User: What surface does the binder cover on this glutathione transferase from the Leotiomyceta fungi?

Target: MASVAVGLDRTRLLKPLIVLAGWTFVQEAWMYATRLPAISKYNISGDQETISEDMKTKIPIEVRRIADNYNHLHEQPTVFYPVMIALTLLGDNHEYTYLAAWGYTGIRIVHSLFQSLVNKVMVRFYIFATSSVVLAGLTGRAATLLF

Starting minibinder: EIFIKIEKIIQYFQVYITAYLLLKLAEKDKKNAKLILIIADYNFKKFLKSKGFSFKKKKIIKKLKKVKKKIKELA

Structure prediction before any mutation:
């Protein structure tokens, strides 16, 4: 009874998780919407031996960084997803955990937009560092509940 | 260039710490142990495919094999 009814309360930590996963699909669509026309426009070779080099040299940087961010969305956020699941299984109900989880998702979306549109390395690193601190806090919360 | 390497090192340790926490959670939450260990296995596999540093890959693989062995014992 409590686990089913509380499932709605216990699932609130999954909302930021789902939003970030959904954003990853939006970024994928954005990547394809810019990448496929660029392949045609810049005469990218279909030859398997040269296609990788052509993608790096013939595709404009503003298209390539969108794909680079899509790849980055599969790096650190893959730590975020299991931490949020662990916090859910540990029964965390603290409001600050909920706010921190949304904070992480928001910071990663900002990172995504910044990398895709501007991509200044120092600023991107500071955004990544901020997200890492938030994730470390969420991970630390899970550790305090477990030990 | 150097910042990219720093980011990868940070992410490697984040994956390692998270895997350790999931293993400890599985030891305490026997009801959900199989699910937790499946999540830990996917966490490591996705990170390794992202071309992270591999110098500690062997230690992570050993811990995953111990975890998979414990799942088989619980089944």
């Amino acid at each position: 009874m409590a686990s089913v009814a509380v499932g709605l309360d216990r699932t609130r930590l999954l909302k930021p998780l789902i939003v970030l996963a959904g954003w990853t699909f939006v970024q994928e669509a954005w990547m394809y919407a810019t990448r496929l026309p660029a392949i045609s426009k810049y005469n990218i070779s279909g030859d398997q031996e040269t296609i990788s080099e052509d993608m790096k040299t013939k595709i404009p940087i503003e298209v390539r960084r969108i794909a680079d961010n899509y790849n980055h969305l599969h790096e650190q956020p893959t730590v975020f997803y299991p931490v949020m699941i662990a916090l859910t299984l540990l029964g965390d109900n603290h409001e600050y955990t909920y706010l921190a989880a949304w904070g992480y998702t928001g910071i990663r979306i900002v990172h995504s937009l910044f990398q895709s549109l501007v991509n200044k390395v120092m600023v991107r690193f500071y955004i990544f560092a901020t997200s890492s601190v938030v994730l470390a806090g969420l991970t630390g919360r899970a550790a305090t509940l477990l030990f | 260039e150097i910042f990219i390497k720093i980011e990868k090192i940070i992410q490697y340790f984040q994956v390692y710490i998270t895997a350790y926490l999931l293993l400890k959670l599985a030891e305490k939450d026997k009801k959900n142990a199989k699910l937790i260990l499946i999540i830990a296995d996917y966490n490591f596999k996705k990170f390794l495919k992202s071309k992270g540093f591999s110098f500690k890959k062997k230690k992570i693989i050993k811990k995953l094999k111990k975890v998979k062995k414990k799942i088989k014992e619980l089944a």

Advisor: It covers a largely hydrophobic, helical face. Binder helix 1 runs from the target's F125 and F128, past Q76 and V79, to L146 and F147, while helix 2 lies along the target's T78, P82, I85 and L89. All structures and binding effects here are computed, and none of these binders has been made or tested. Each trial applies swaps to the parent sequence, the best binder so far.

User: What would you expect from L25V+K46N in the first trial?

Advisor: Expect weaker binding, so the parent sequence stays. L25 nestles among the target's A86, L89, L90 and L146, and K46 grazes its H74 and T78. The variant has no reliable pose. Valine may be too short for that hollow, but the swaps' effects can't be separated.

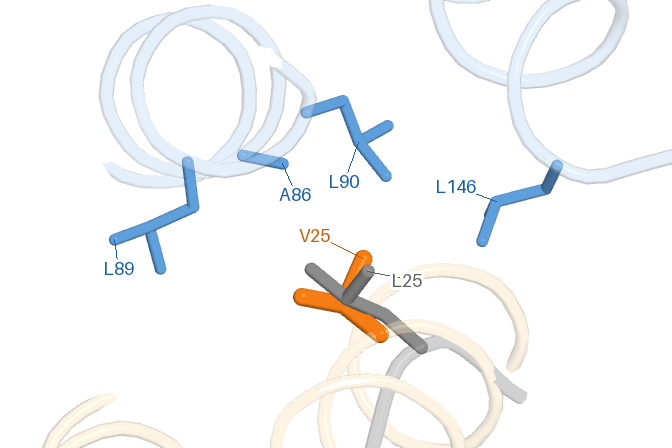
L25V beside the target's A86, L89, L90 and L146, with the old side chain gray, the new one orange and target residues blue. Dashes in these pictures mark polar contacts in a single prediction; some don't hold up in repeat predictions, and the text doesn't count them.

User: Suppose someone swaps in Q11F+K24L. Is that an upgrade?

Advisor: Yes, a predicted upgrade, and both enter the parent sequence. Q11 rests on the target's F128, whereas F11 lies across its E75, Q76 and V79. L24 keeps the target's F147 but loses L146. Burying more nonpolar surface may help, though neither swap is tried alone.

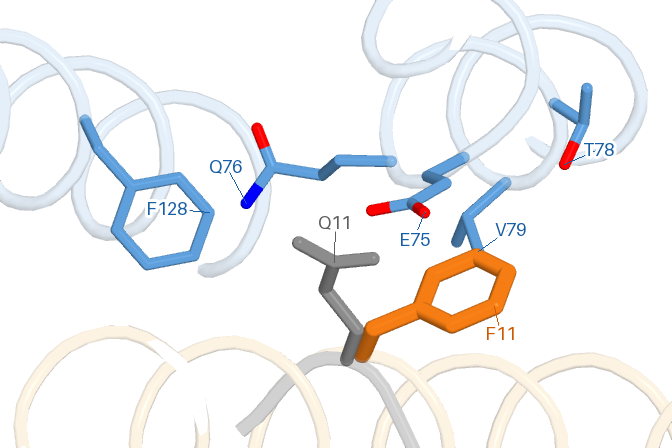
Q11F with the target's E75, Q76, V79 and F128.

User: Does F3W+Q14K reduce affinity?

Advisor: Yes, predicted affinity drops sharply, with no dependable pose. In the parent sequence, F3 touches the target's M122 and F125, and Q14 hydrogen-bonds to its Q76. Tryptophan could be too bulky, or lysine could bury a charge.

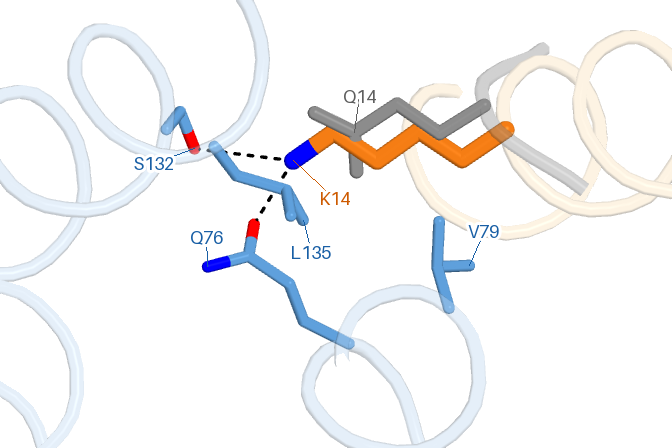
Q14K near the target's Q76 and V79.

User: Describe the change in affinity from E7Q.

Advisor: Predicted affinity falls. Both side chains lie against the target's F125 and F128, so the contacts don't explain why removing the charge hurts.

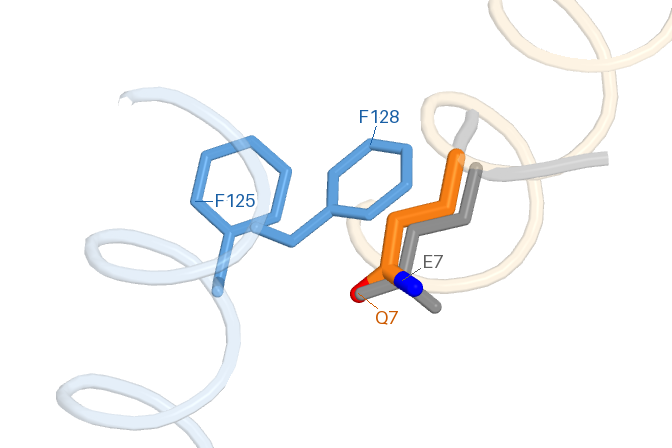
E7Q against the target's F125 and F128.

User: What should I expect from F11W+L25F?

Advisor: Expect much weaker binding, with no trustworthy placement. F11 already covers the target's E75, Q76 and V79, and L25 occupies the hollow by its A86 and L90. Either larger side chain might crowd its site.

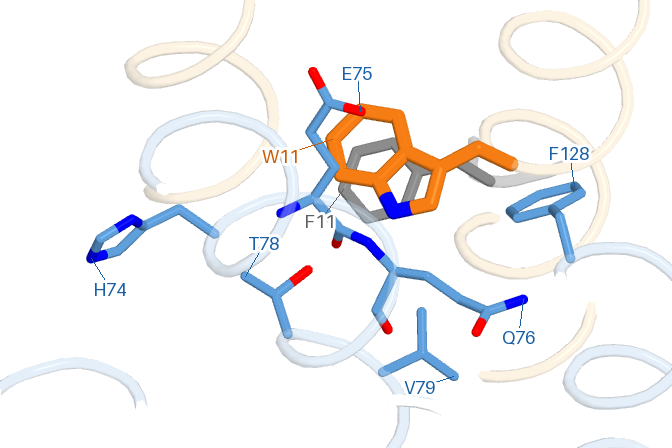
F11W beside the target's E75, Q76 and V79.

User: Would D29F be an upgrade?

Advisor: No, a large predicted downgrade, leaving the pose uncertain. D29 sits in a binder loop and only brushes the target's L89. Aspartate often stabilizes turns, so the cost may lie in the binder's fold.

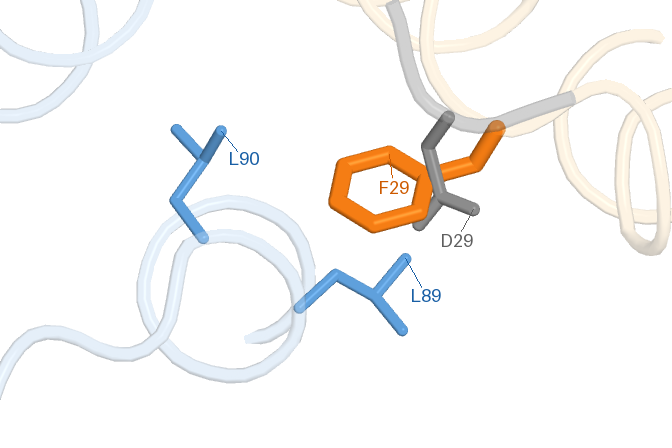
D29F near the target's L89 and L90.

User: Does K8Y+I10Q+Q14T+L21I lower affinity?

Advisor: Yes, steeply in the prediction, and no clear pose emerges. These swaps remove K8's salt bridge to the target's E75 and change the partners of its F128 (I10), Q76 (Q14), and A143 and L146 (L21). With so much of helix 1 altered, no single swap can be blamed.

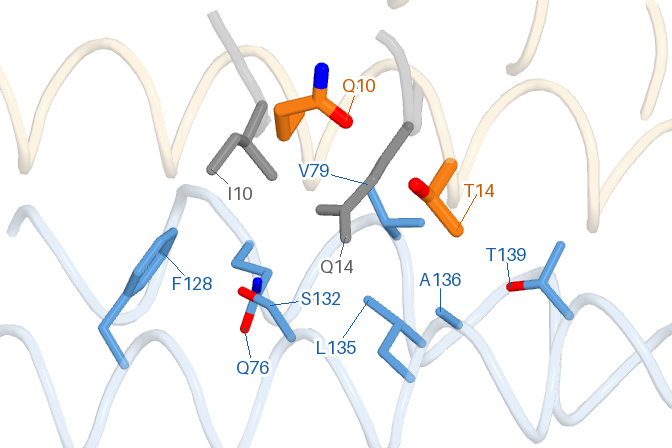
Q14T and I10Q, laid onto the earlier pose, near the target's Q76, V79 and F128.

User: How does affinity change with F3Y+L25F?

Advisor: Predicted affinity plunges, and the placement is unreliable. F3 meets the target's M122 and F125, and L25 the hollow by its A86. Both trials containing L25F fare badly, hinting that a ring is too big there.

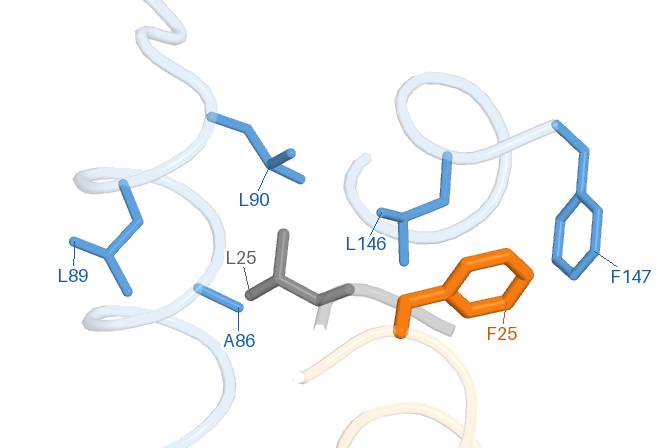
L25F among the target's A86, L89, L90 and L146.

User: What would you expect of L22K?

Advisor: Expect far weaker binding, without a convincing pose. L22 only skims the target's P82 and A86, but those nonpolar neighbors offer a charge no partner. Lysine might also disturb packing between the binder's helices.

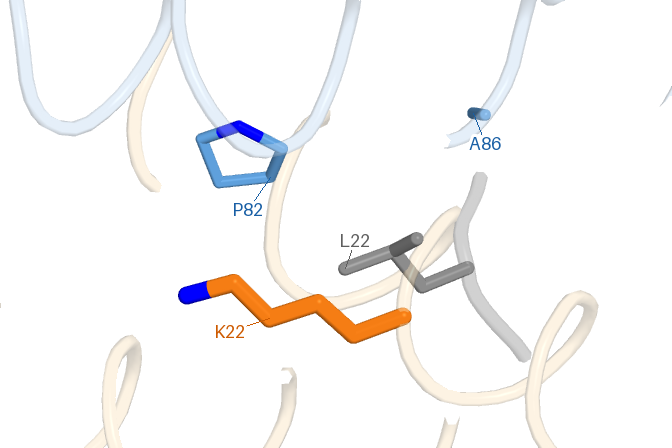
L22K beside the target's P82 and A86.

User: Suppose we try E7V+Q14N. An upgrade?

Advisor: No, a major predicted downgrade, with no settled pose. E7 lies on the target's F125 and F128, and valine is shorter and less suited to helices. Asparagine may not reach the target's Q76 as Q14 does. Either could be responsible.

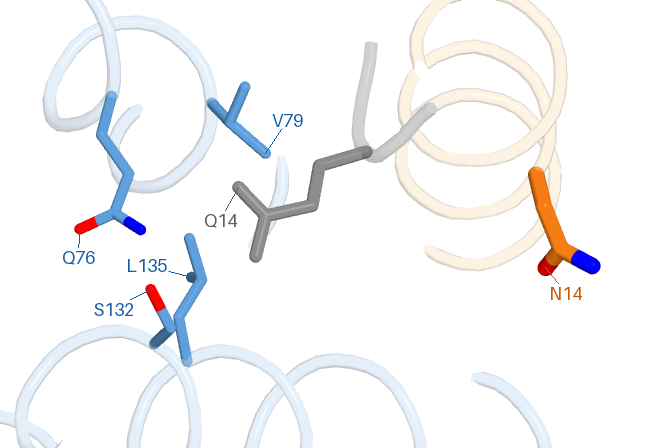
Q14N, laid onto the earlier pose, near the target's Q76 and V79.

User: Does I4E reduce affinity?

Advisor: No, it raises predicted affinity and joins the parent sequence. I4 makes no lasting target contact, while E4 hydrogen-bonds to the target's H72, and F3 regains its V121. A carboxylate seems to suit this polar edge, with the target's R124 nearby.

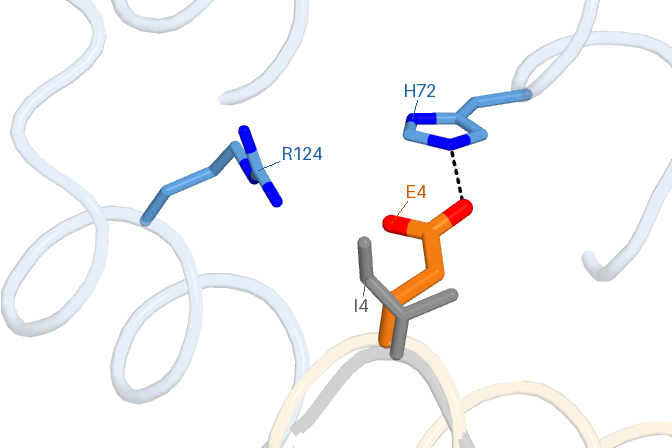
I4E with the target's H72 and R124.

User: Describe the effect of L24F+L35F.

Advisor: Predicted affinity rises, and both are carried forward. F24 touches the target's L146 and F147, as L24 does by this point. On helix 2, F35 reaches the target's I85 where L35 has no consistent contact. The rings plausibly cover more hydrophobic surface, though the credit can't be divided.

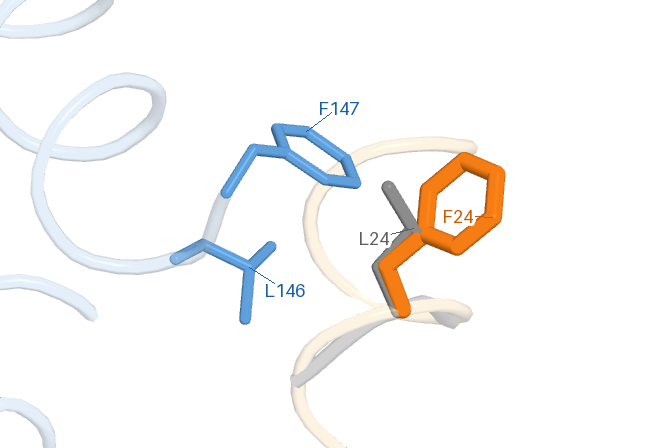
L24F against the target's L146 and F147.

User: What would you expect from F3Y+K8R+K46L+K59I?

Advisor: Expect stronger binding, probably, making this the new parent sequence. Y3 keeps the target's V121, M122 and F125, and R8 keeps the salt bridge to its E75. L46 trades a hydrogen bond with the target's T78 for packing, while position 59 stays off the interface. No swap is isolated, but tyrosine's fit here points further toward L25F as the problem in F3Y+L25F.

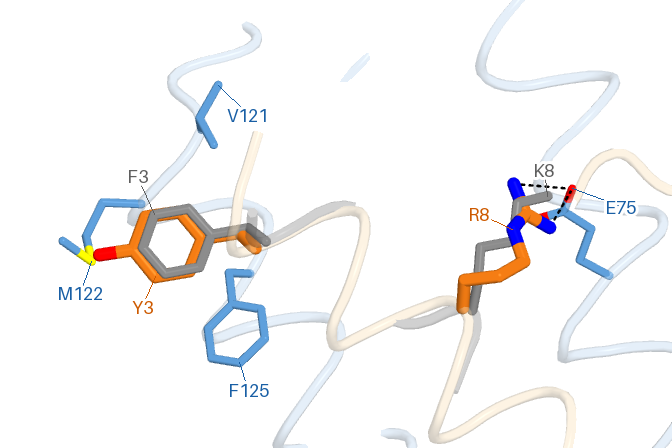
F3Y and K8R with the target's E75, V121, M122 and F125.

User: Is Y3K an upgrade?

Advisor: No, a severe predicted downgrade. K3 still reaches the target's M122 and F125 but loses V121. A flexible, charged chain probably covers this greasy patch less well than a ring.

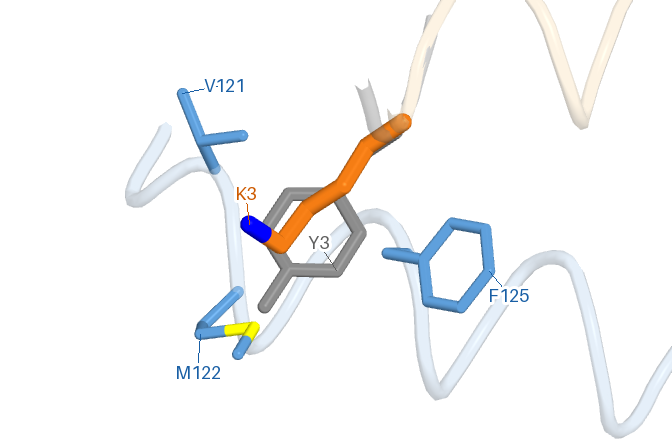
Y3K beside the target's V121, M122 and F125.

User: Does F24K reduce affinity?

Advisor: Yes, greatly, according to the prediction. F24 rests on the target's F147, and K24 touches both that and L146. Contact alone isn't enough, and this nonpolar site appears to prefer a ring to a charge.

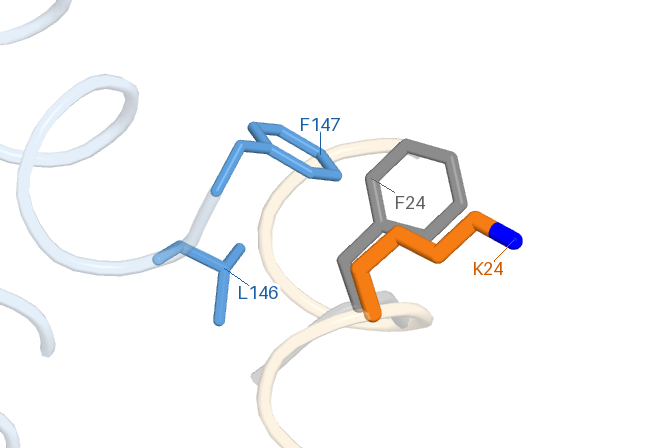
F24K beside the target's L146 and F147.

User: Describe what N43K does to affinity.

Advisor: Predicted affinity declines. N43 hydrogen-bonds to the backbone of the target's T78 and leans on its P82. K43 keeps that bond and gains bonding to T78's side chain, but both it and the binder's I39 lose P82. Compact asparagine may let helix 2 sit more snugly.

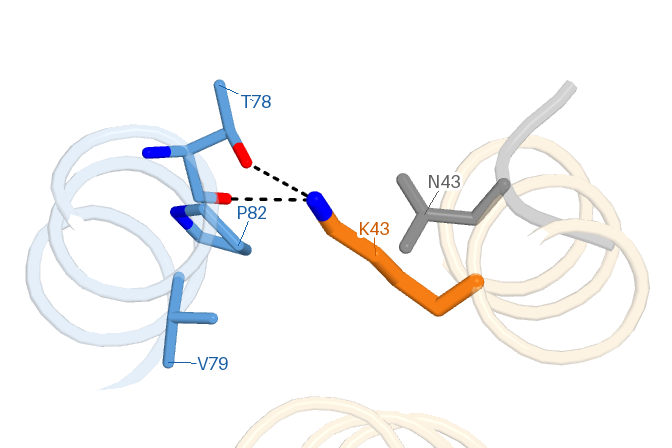
N43K, with the old binder laid onto the new pose, near the target's T78, V79 and P82.

User: What should I expect from V15N+K49D?

Advisor: Expect much weaker binding. V15 grazes the target's V79, N15 grazes its T78 and V79, and position 49 has no stable target contact either way. The contacts explain little, though both new residues can destabilize helices.

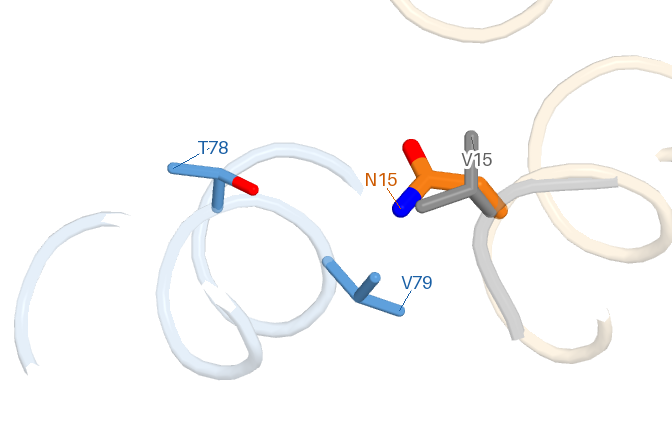
V15N near the target's T78 and V79.

User: Would K58S be an upgrade?

Advisor: No, a predicted downgrade. Neither residue, on helix 3, holds a target contact. Binder residues Q14, F35 and L46 lose some packing, but similar shifts accompany unrelated swaps, so the cause is unclear. Serine may weaken the helix.

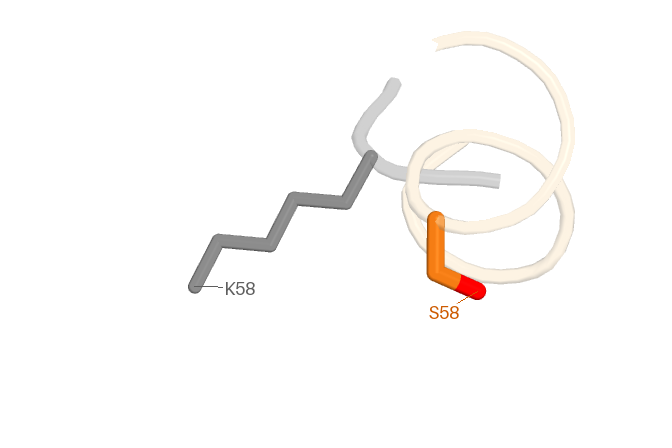
K58S, with the old binder laid onto the new pose and no target residue close enough to draw.

User: Which design is best overall?

Advisor: The parent sequence carrying F3Y+I4E+K8R+Q11F+K24F+L35F+K46L+K59I. It is predicted to bind far better than the start, with a confidently modelled interface in which E4 forms a salt bridge to the target's R124.

Final binder: EIYEKIERIIFYFQVYITAYLLLFLAEKDKKNAKFILIIADYNFKLFLKSKGFSFKKKIIIKKLKKVKKKIKELA

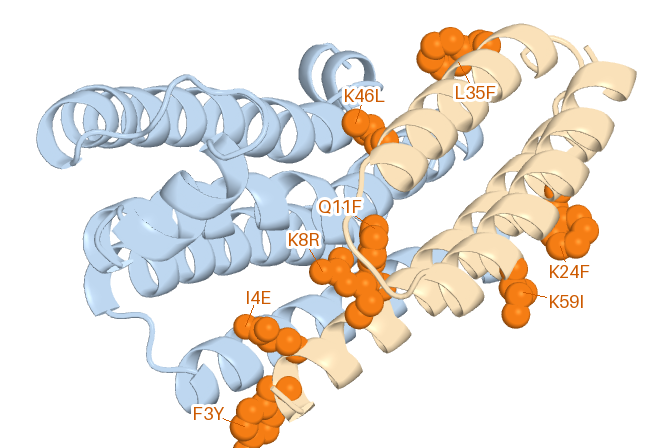
The final complex, with the target pale blue, the binder pale orange and side chains that differ from the start as orange spheres.

User: What does this target want from a binder?

Advisor: The predictions favor broad nonpolar coverage with well-placed polar partners. On helix 1, that means rings at 3, against the target's V121, M122 and F125, at 11, over its V79, and at 24, on its F147. Leucines at 21, 22 and 25 cover the target's P82, A86, L90 and L146. On helix 2, F35, I36, I39 and L46 line the target's ridge from T78 to L89.

The favored polar pairs are binder E4 with target R124, R8 with E75, Q14 with Q76, and N43 with T78's backbone. Glutamate is also preferred at binder position 7.

The predictions argue against lysine at binder positions 3, 22, 24 and 43, and phenylalanine at 29. Replacing Q14 or L25 also looks risky, although those swaps appear only in combinations. Even positions away from the target, such as 58, can carry a predicted cost.